# Side-chain swaps in a nanobody against a DUF6894 protein

The target is a DUF6894 domain-containing protein from Lichenibacterium.

Target sequence: MPRYYFDIYDNENLFQDDYGIELESLYAARDQAIALLPDVARDVLPDGDHHTFKAVVKCRERRVRYVVSLTLDGAWVEPPTYAEGEPAPP

Starting nanobody, numbered sequentially along the chain: EVQLQASGGGFVQPGGSLRLSCAASGYTGSIYMIGWFRQAPGKEREFVSAISLQRSGRTYYADSVKGRFTISRDNSKNTVYLQMNSLRAEDTATYYCAPALPALLELYAKDSDYWGQGTQVTVSS

Modelled complex:
Amino acid sequence: MPRYYFDIYDNENLFQDDYGIELESLYAARDQAIALLPDVARDVLPDGDHHTFKAVVKCRERRVRYVVSLTLDGAWVEPPTYAEGEPAPP
Amino acid sequence: EVQLQASGGGFVQPGGSLRLSCAASGYTGSIYMIGWFRQAPGKEREFVSAISLQRSGRTYYADSVKGRFTISRDNSKNTVYLQMNSLRAEDTATYYCAPALPALLELYAKDSDYWGQGTQVTVSS
């Protein structure tokens, strides 16, 4: 079976997969890459209003075959007040 | 390059306890999580437990070990521990630790590539 490697980016932080795993097809590797991102987000969030998680699928020769991103973009509609728990200024 | 070494196995009676260690040599910043896997003779290798090295420290357990096993880490020693309590005969296996990713834990268990040396746990009266 083909072997695939799954590099994960938490914003700029790279977690390089040096081990890889044998999967039946490139399509299976794509599905696994997509499945990884919600779990990574669950491990890291909450962490501010903006965050991008990326998974990169590489083949045995370490060539990139697929890239997927999951992006968080949050915004206040109206900024919270100090009485609503805004952290005190330094 | 990071190398992971499993240790702490032994012989124990049913109901007993053991603590396994997975020591990392080298920089662990590129490892997302560390998982424990086990293989009994004549059986397929299976996922046991895993811990994220990310801020949350999220833990995962196979149903067969929930409530009996506890995974933890000591960042000052680059070591992950698996505390195994209330051991049963069916826990007898060679235990391995390896880098892992969350959605791939059960797939890693079945991968036939490099697994390194494990540590033997034997539970018998």
């Amino acid at each position: 079976m083909p072997r695939y490697y799954f590099d994960i980016y938490d914003n700029e932080n790279l977690f390089q997969d040096d081990y890889g795993i044998e999967l039946e097809s490139l399509y299976a590797a794509r599905d696994q890459a997509i499945a990884l991102l919600p779990d990574v987000a669950r491990d890291v969030l909450p962490d501010g209003d903006h965050h991008t998680f990326k998974a990169v699928v590489k083949c045995r020769e370490r060539r990139v075959r697929y890239v997927v991103s999951l992006t968080l973009d949050g915004a206040w509609v109206e900024p919270p007040t100090y009485a609503e728990g805004e952290p005190a200024p330094p | 390059e990071v190398q992971l070494q499993a240790s702490g196995g032994g012989f124990v009676q049913p109901g007993g306890s053991l603590r396994l260690s997975c020591a990392a040599s080298g920089y662990t910043g590129s490892i997302y999580m560390i998982g424990w896997f086990r293989q009994a003779p004549g059986k397929e290798r299976e996922f046991v437990s895993a811990i994220s090295l990310q801020r949350s420290g999220r833990t995962y357990y196979a149903d067969s070990v929930k409530g009996r096993f506890t995974i933890s880490r000591d960042n000052s020693k680059n070591t992950v521990y698996l505390q195994m309590n209330s051991l049963r005969a069916e826990d007898t296996a060679t235990y391995y630790c390896a880098p892992a990713l969350p959605a791939l834990l059960e797939l890693y268990a079945k991968d036939s590539d490099y697994w390194g040396q494990g540590t033997q746990v034997t539970v018998s009266s």

Every structure and binding outcome here comes from computation rather than experiment.

## Y32F and D113L

How do these swaps in CDR1 and CDR3 compare with the start? The mutant scores above it and becomes the running best. Binder Phe32 gives up tyrosine's hydrogen bond to target Asp43, keeps its contacts with Phe15, Val40 and Asp43, and reaches Val44. Binder position 113 trades a salt bridge with target Arg3 for contact with Tyr19. Both swaps exchange polar bonding for nonpolar contact, but this pair cannot show which helps.

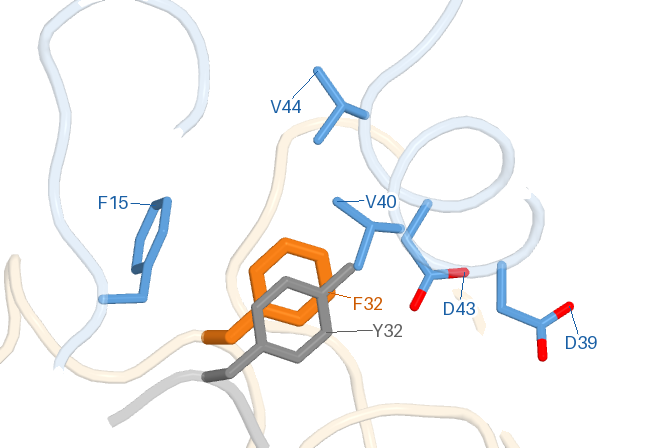
Y32F near target Phe15, Val40, Asp43 and Val44, with the old side chain gray, the new one orange and target residues blue. Only one of the repeated predictions is pictured each time, with dashes for its possible hydrogen bonds; some don't hold up in repeat predictions, and the text doesn't count them.

## I31L

What does rearranging this CDR1 side chain do? The mutant scores about level with the running best and is not kept. Either isomer only grazes target Phe15, so its shape probably matters little.

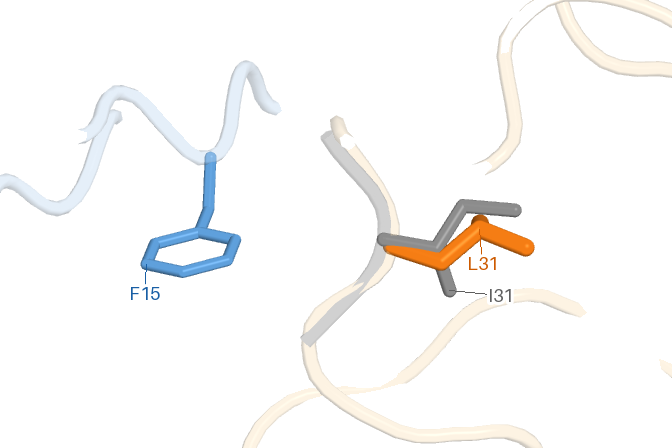
I31L beside target Phe15.

## R55Y and Y108H

How do a tyrosine in CDR2 and a histidine in CDR3 fare? Predicted binding is weaker, and both are dropped. Binder Tyr55 hydrogen-bonds to target Asp10 and touches Phe15, Asp43 and Val44, but arginine's salt bridge to Asp47 is gone. Binder His108 meets target Ile21 as tyrosine did. The lost charge pair may matter, though neither swap is isolated.

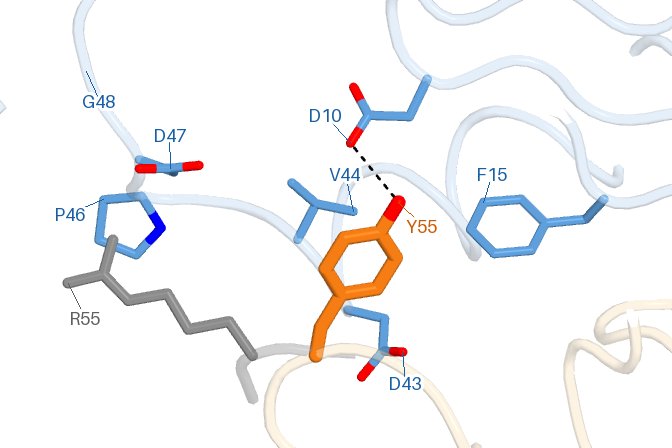
R55Y with target Asp10, Phe15, Asp43, Val44 and Asp47.

## I31F and D111A

What happens with phenylalanine at 31 and alanine at 111? The mutant scores below the running best. Binder Phe31 still only brushes target Phe15. Ala111 loses aspartate's salt bridge to target Arg3, its hydrogen bond to the Glu22 backbone and its contact with Ile21. Those losses plausibly outweigh any relief from repulsion by Glu22.

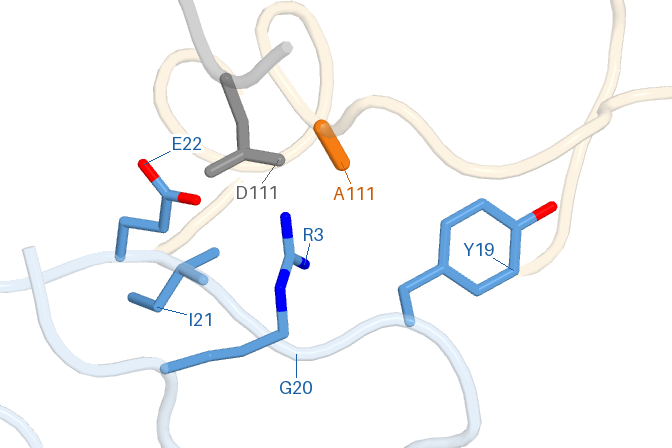
D111A near target Arg3, Ile21 and Glu22.

## S52N and S56T

What comes of exchanging these CDR2 serines? The mutant is predicted to bind more tightly and becomes the running best. Binder Asn52 adds a hydrogen bond to target Asp43, while Thr56 retains one to that residue's backbone. Framework Tyr60 also settles against Asp43. Neutral hydrogen-bond donors seem to suit this acidic spot, though the swaps share the credit.

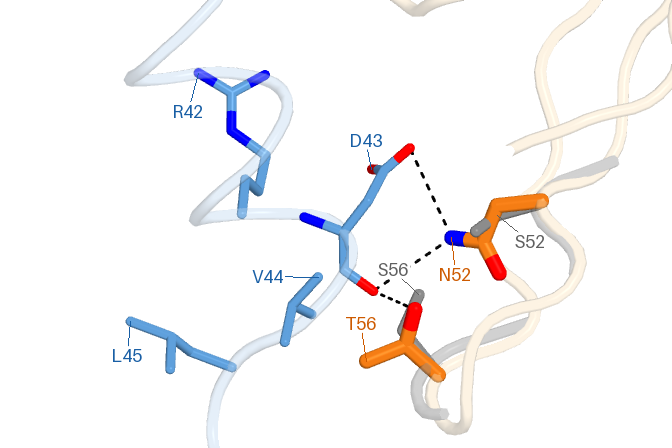
S52N and S56T around target Asp43 and Val44.

## T56E

How does glutamate behave at 56? It scores below the running best, so threonine stays. Binder Glu56 makes no lasting target contact, giving up the hydrogen bond to the Asp43 backbone. A carboxylate cannot donate that bond and is probably repelled by the nearby acid.

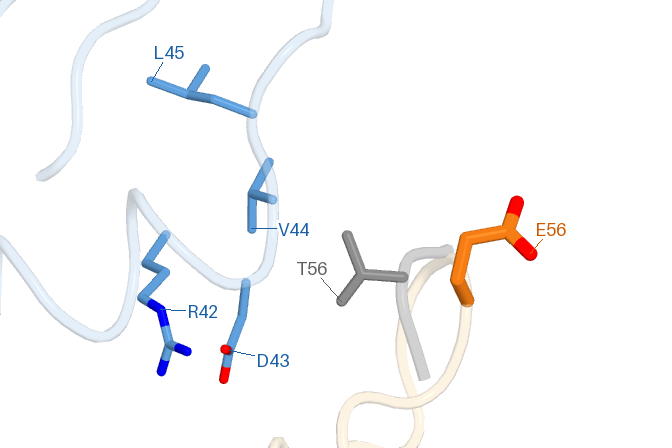
T56E beside target Asp43 and Val44.

## A103H

What does histidine do in place of this CDR3 alanine? Predicted binding tightens, making this mutant the running best. Binder Ala103 touched target Leu36 and Asp39 and bonded to Gln32 through its backbone. His103 hydrogen-bonds to Gln32 and covers Ala35 as well. Its polar ring appears to suit this partly polar helix surface.

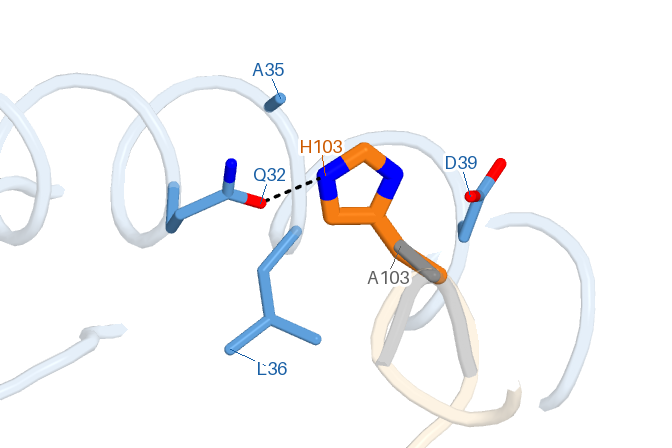
A103H with target Gln32, Ala35, Leu36 and Asp39.

## Q54W and H103T

How do tryptophan at 54 and threonine at 103 compare? The mutant scores far below the running best. Binder Trp54 keeps glutamine's contact with target Phe15, adds Asn13 and hydrogen-bonds to Asp10. Thr103, however, loses target Gln32 and Asp39. That loss is a plausible cause, but the bulky tryptophan could contribute.

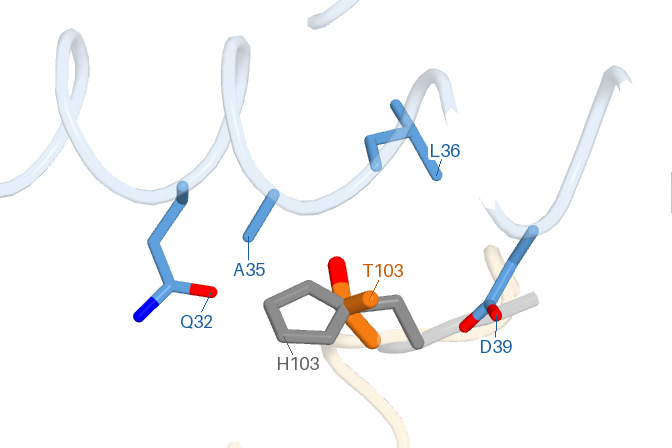
H103T with target Gln32, Ala35, Leu36 and Asp39.

## L113F

What does an aromatic ring at 113 change? Predicted binding is essentially unchanged, and leucine stays. Both binder side chains rest against target Tyr19, which seems to accept either.

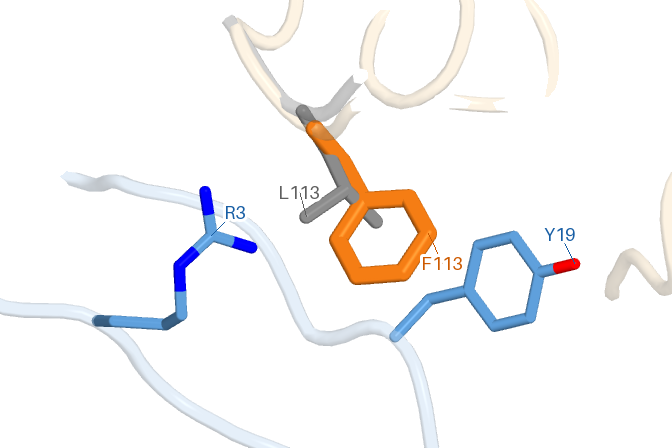
L113F near target Arg3 and Tyr19.

## H103V and L113D

What follows from valine at 103 and aspartate at 113? The mutant is predicted to bind much more weakly than the running best. Binder Val103 retains the contacts with target Ala35, Leu36 and Asp39 but cannot match histidine's hydrogen bond to Gln32. Asp113 leaves target Tyr19 without recovering its original salt bridge to Arg3. Either loss could contribute.

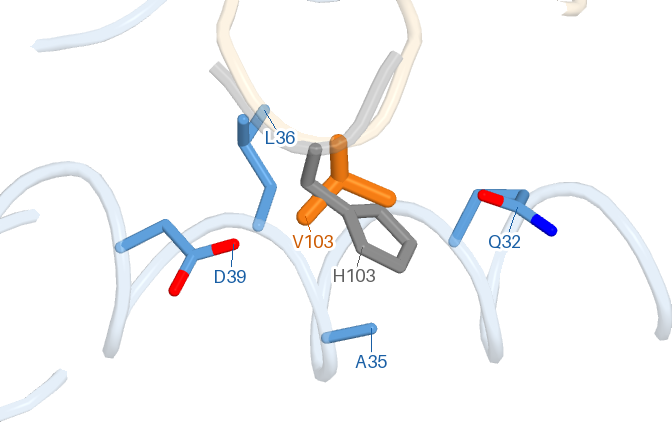
H103V with target Gln32, Ala35, Leu36 and Asp39.

## N52S and L113P

How do serine at 52 and proline at 113 fare? Together they score below the running best. Binder Ser52 still hydrogen-bonds to the side chain of target Asp43 but loses asparagine's bond to its backbone. Pro113 keeps touching target Tyr19, while other CDR3 contacts with Gln32, Leu36 and Asp43 slip. The shorter donor or a proline-distorted loop could be responsible.

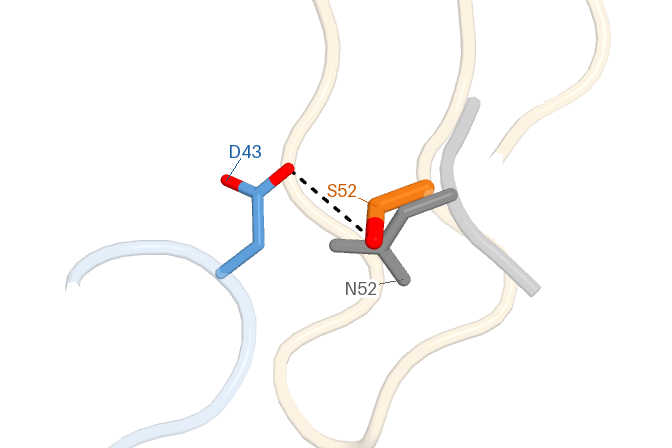
N52S beside target Asp43.

## P102S

What happens when this CDR3 proline becomes serine? Predicted binding weakens sharply. Binder Pro102 nestles against target Leu36, Asp39, Val40 and Asp43, whereas serine only skims Asp39. The ring probably both fits the helix surface and holds the loop in shape.

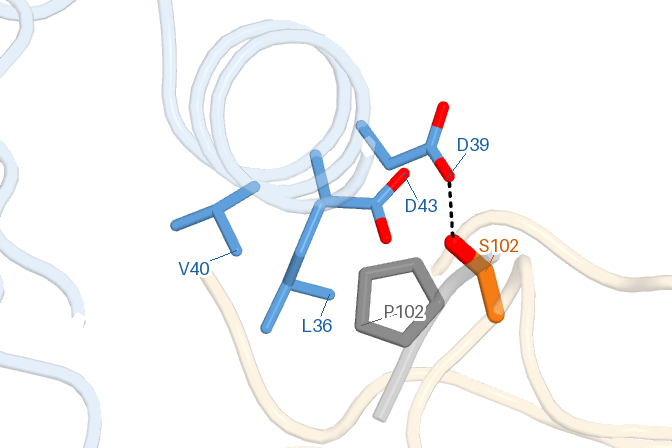
P102S with target Leu36, Asp39, Val40 and Asp43.

## H103V

What does valine at 103 do by itself? The mutant scores far below the running best, so this swap alone could explain the result of its pairing with L113D. The hydrogen bond to target Gln32 disappears, and neighboring binder Leu104 loses target Ile21 and Leu36. Alanine trailed histidine by less, which suggests that branching close to the backbone, shared by valine and threonine, also disturbs the loop.

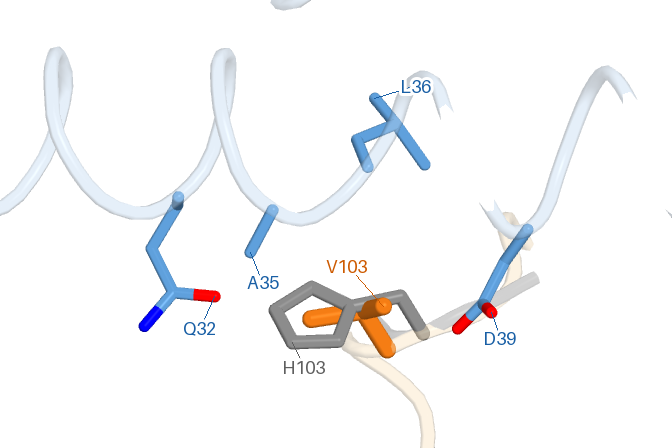
H103V alone, with target Gln32, Ala35, Leu36 and Asp39.

## F32E and Q54Y

How do glutamate at 32 and tyrosine at 54 compare with the running best? They score far below it. Binder Glu32 abandons phenylalanine's contacts and puts a negative charge near target Asp43, which also loses hydrogen bonds from binder Asn52, Thr56 and Tyr60. Tyr54 keeps target Phe15 and gains Asp10 and Val44. The acid is the likelier cause, though it is not tested alone.

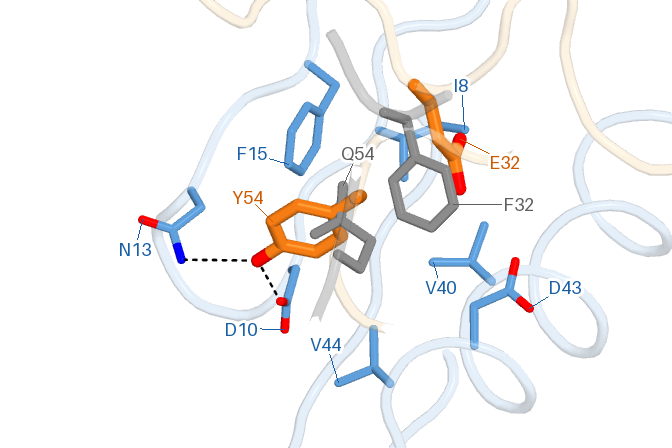
F32E and Q54Y with target Asp10, Phe15, Val40, Asp43 and Val44.

## S30W and P102I

What results from larger hydrophobic residues at 30 and 102? Much weaker binding is predicted. Binder Trp30 rests on target Gln16, which serine only brushed. Ile102 keeps target Asp39 but loses Leu36, Val40 and Asp43. Taken with P102S, this suggests that proline's shape matters more than hydrophobicity alone, although tryptophan's part is unknown.

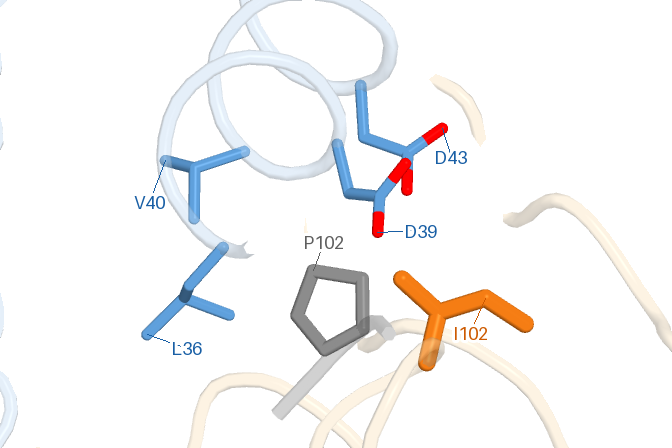
P102I with target Leu36, Asp39, Val40 and Asp43.

## N52E and T56S

How does CDR2 fare with glutamate and serine here? The mutant scores far below the running best. Binder Glu52 replaces asparagine's hydrogen bonds to target Asp43 with a like charge. Ser56 still bonds to Asp43 but loses threonine's contact with Val44. Serine occupied 56 in earlier running bests, so repulsion from glutamate is the more probable explanation.

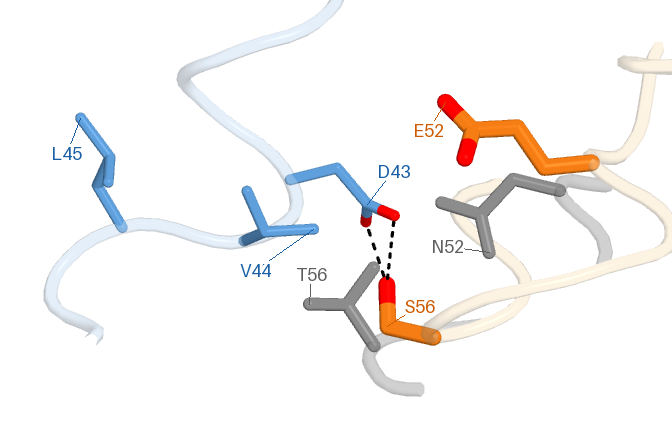
N52E and T56S with target Asp43, Val44 and Leu45.

## Q54I and L101D

What do isoleucine at 54 and aspartate at 101 bring? The score falls far below the running best. The mutant cannot be placed reliably on the target, so its contacts cannot explain the result. Previously, binder Gln54 touched target Phe15, and Leu101 lay against Ile8 and Leu36. Burying a charge between those nonpolar residues may be costly, but that is conjecture.

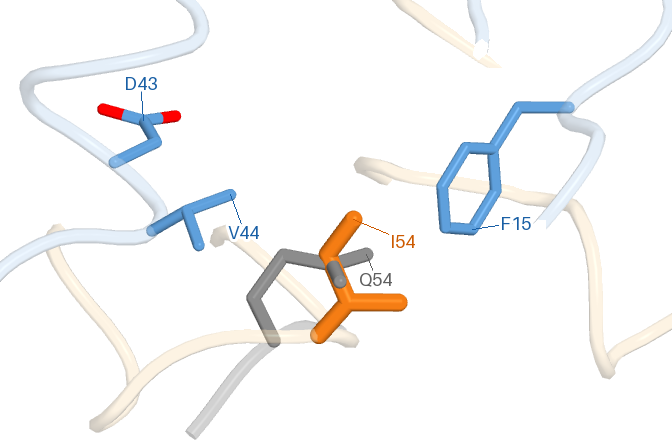
Q54I laid onto the earlier design's pose, near target Phe15, Asp43 and Val44.

## F32Y

What does restoring tyrosine at 32 do? The mutant is predicted to bind more weakly than the running best. Binder Tyr32 regains its hydrogen bond to target Asp43 but loses Val44, and binder Asn52, Arg58 and Tyr60 give up contacts with Asp43. The hydroxyl may disturb their arrangement. This single swap supports a contribution from Y32F in the first mutant.

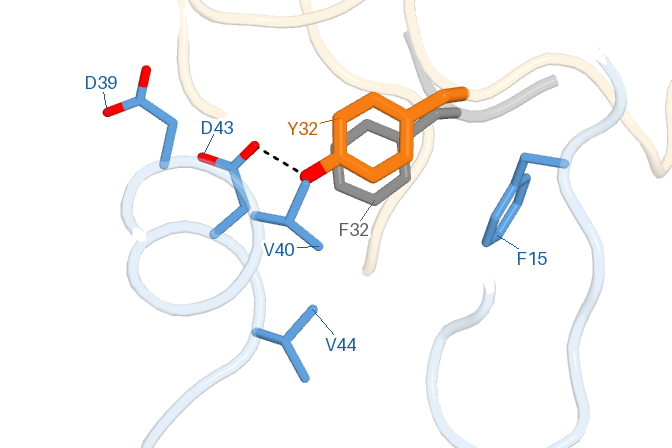
F32Y with target Phe15, Val40, Asp43 and Val44.

## F32L and L107K

How do leucine at 32 and lysine at 107 fare? They score far below the running best. Binder Leu32 keeps only target Phe15, losing Val40, Asp43 and Val44. Lys107 just grazes target Ile21 and Leu23, whereas leucine sat against Ile21 and Gln32. Both sites lose close packing, so either swap may be responsible.

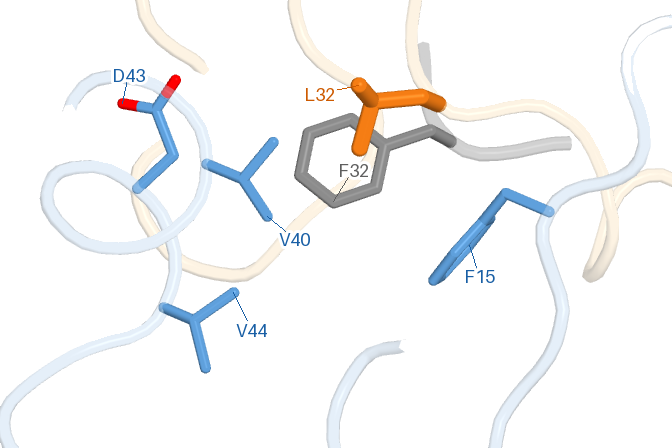
F32L with target Phe15, Val40, Asp43 and Val44.

## The final design

The overall best carries Y32F, S52N, S56T, A103H and D113L. It scores far above the start, and its interface is predicted with confidence.

Final sequence: EVQLQASGGGFVQPGGSLRLSCAASGYTGSIFMIGWFRQAPGKEREFVSAINLQRTGRTYYADSVKGRFTISRDNSKNTVYLQMNSLRAEDTATYYCAPALPHLLELYAKDSLYWGQGTQVTVSS

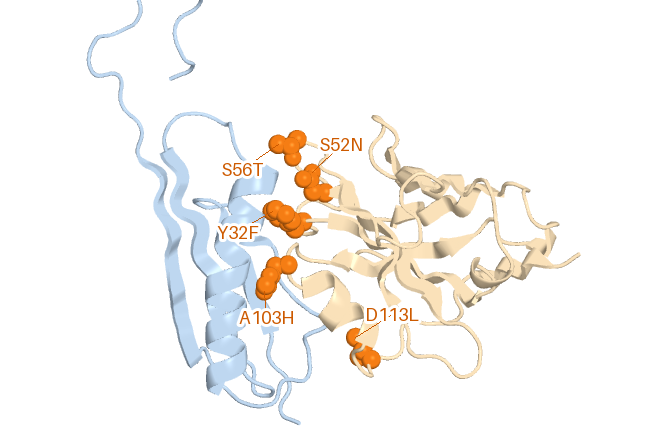
The final complex, with the target pale blue, the binder pale orange and side chains that differ from the start as orange spheres.

## What this target wants from a binder

Around target Asp43, the predictions favor neutral hydrogen-bond donors, supplied by binder Asn52, Thr56 and Tyr60. Beside them, binder position 32 does best with phenylalanine spanning target Phe15, Val40 and Val44.

Along the target helix from Gln32 to Asp43, they favor proline at binder 102 and histidine at 103. Binder leucines 101, 104 and 107 cover the adjoining nonpolar surface of target Phe6, Ile8, Ile21 and Leu36, though none is tested alone. Binder 113 accepts leucine or phenylalanine against target Tyr19. The salt bridges from binder Arg55 to target Asp47 and binder Asp111 to target Arg3 look worth keeping, on the evidence of paired swaps.

The predictions disfavor acids at binder 32, 52 and 56, valine and probably threonine at 103, and replacing Pro102. Charged residues in place of the CDR3 leucines and large aromatics at 54 appear only in lower-scoring pairs, so they call for caution.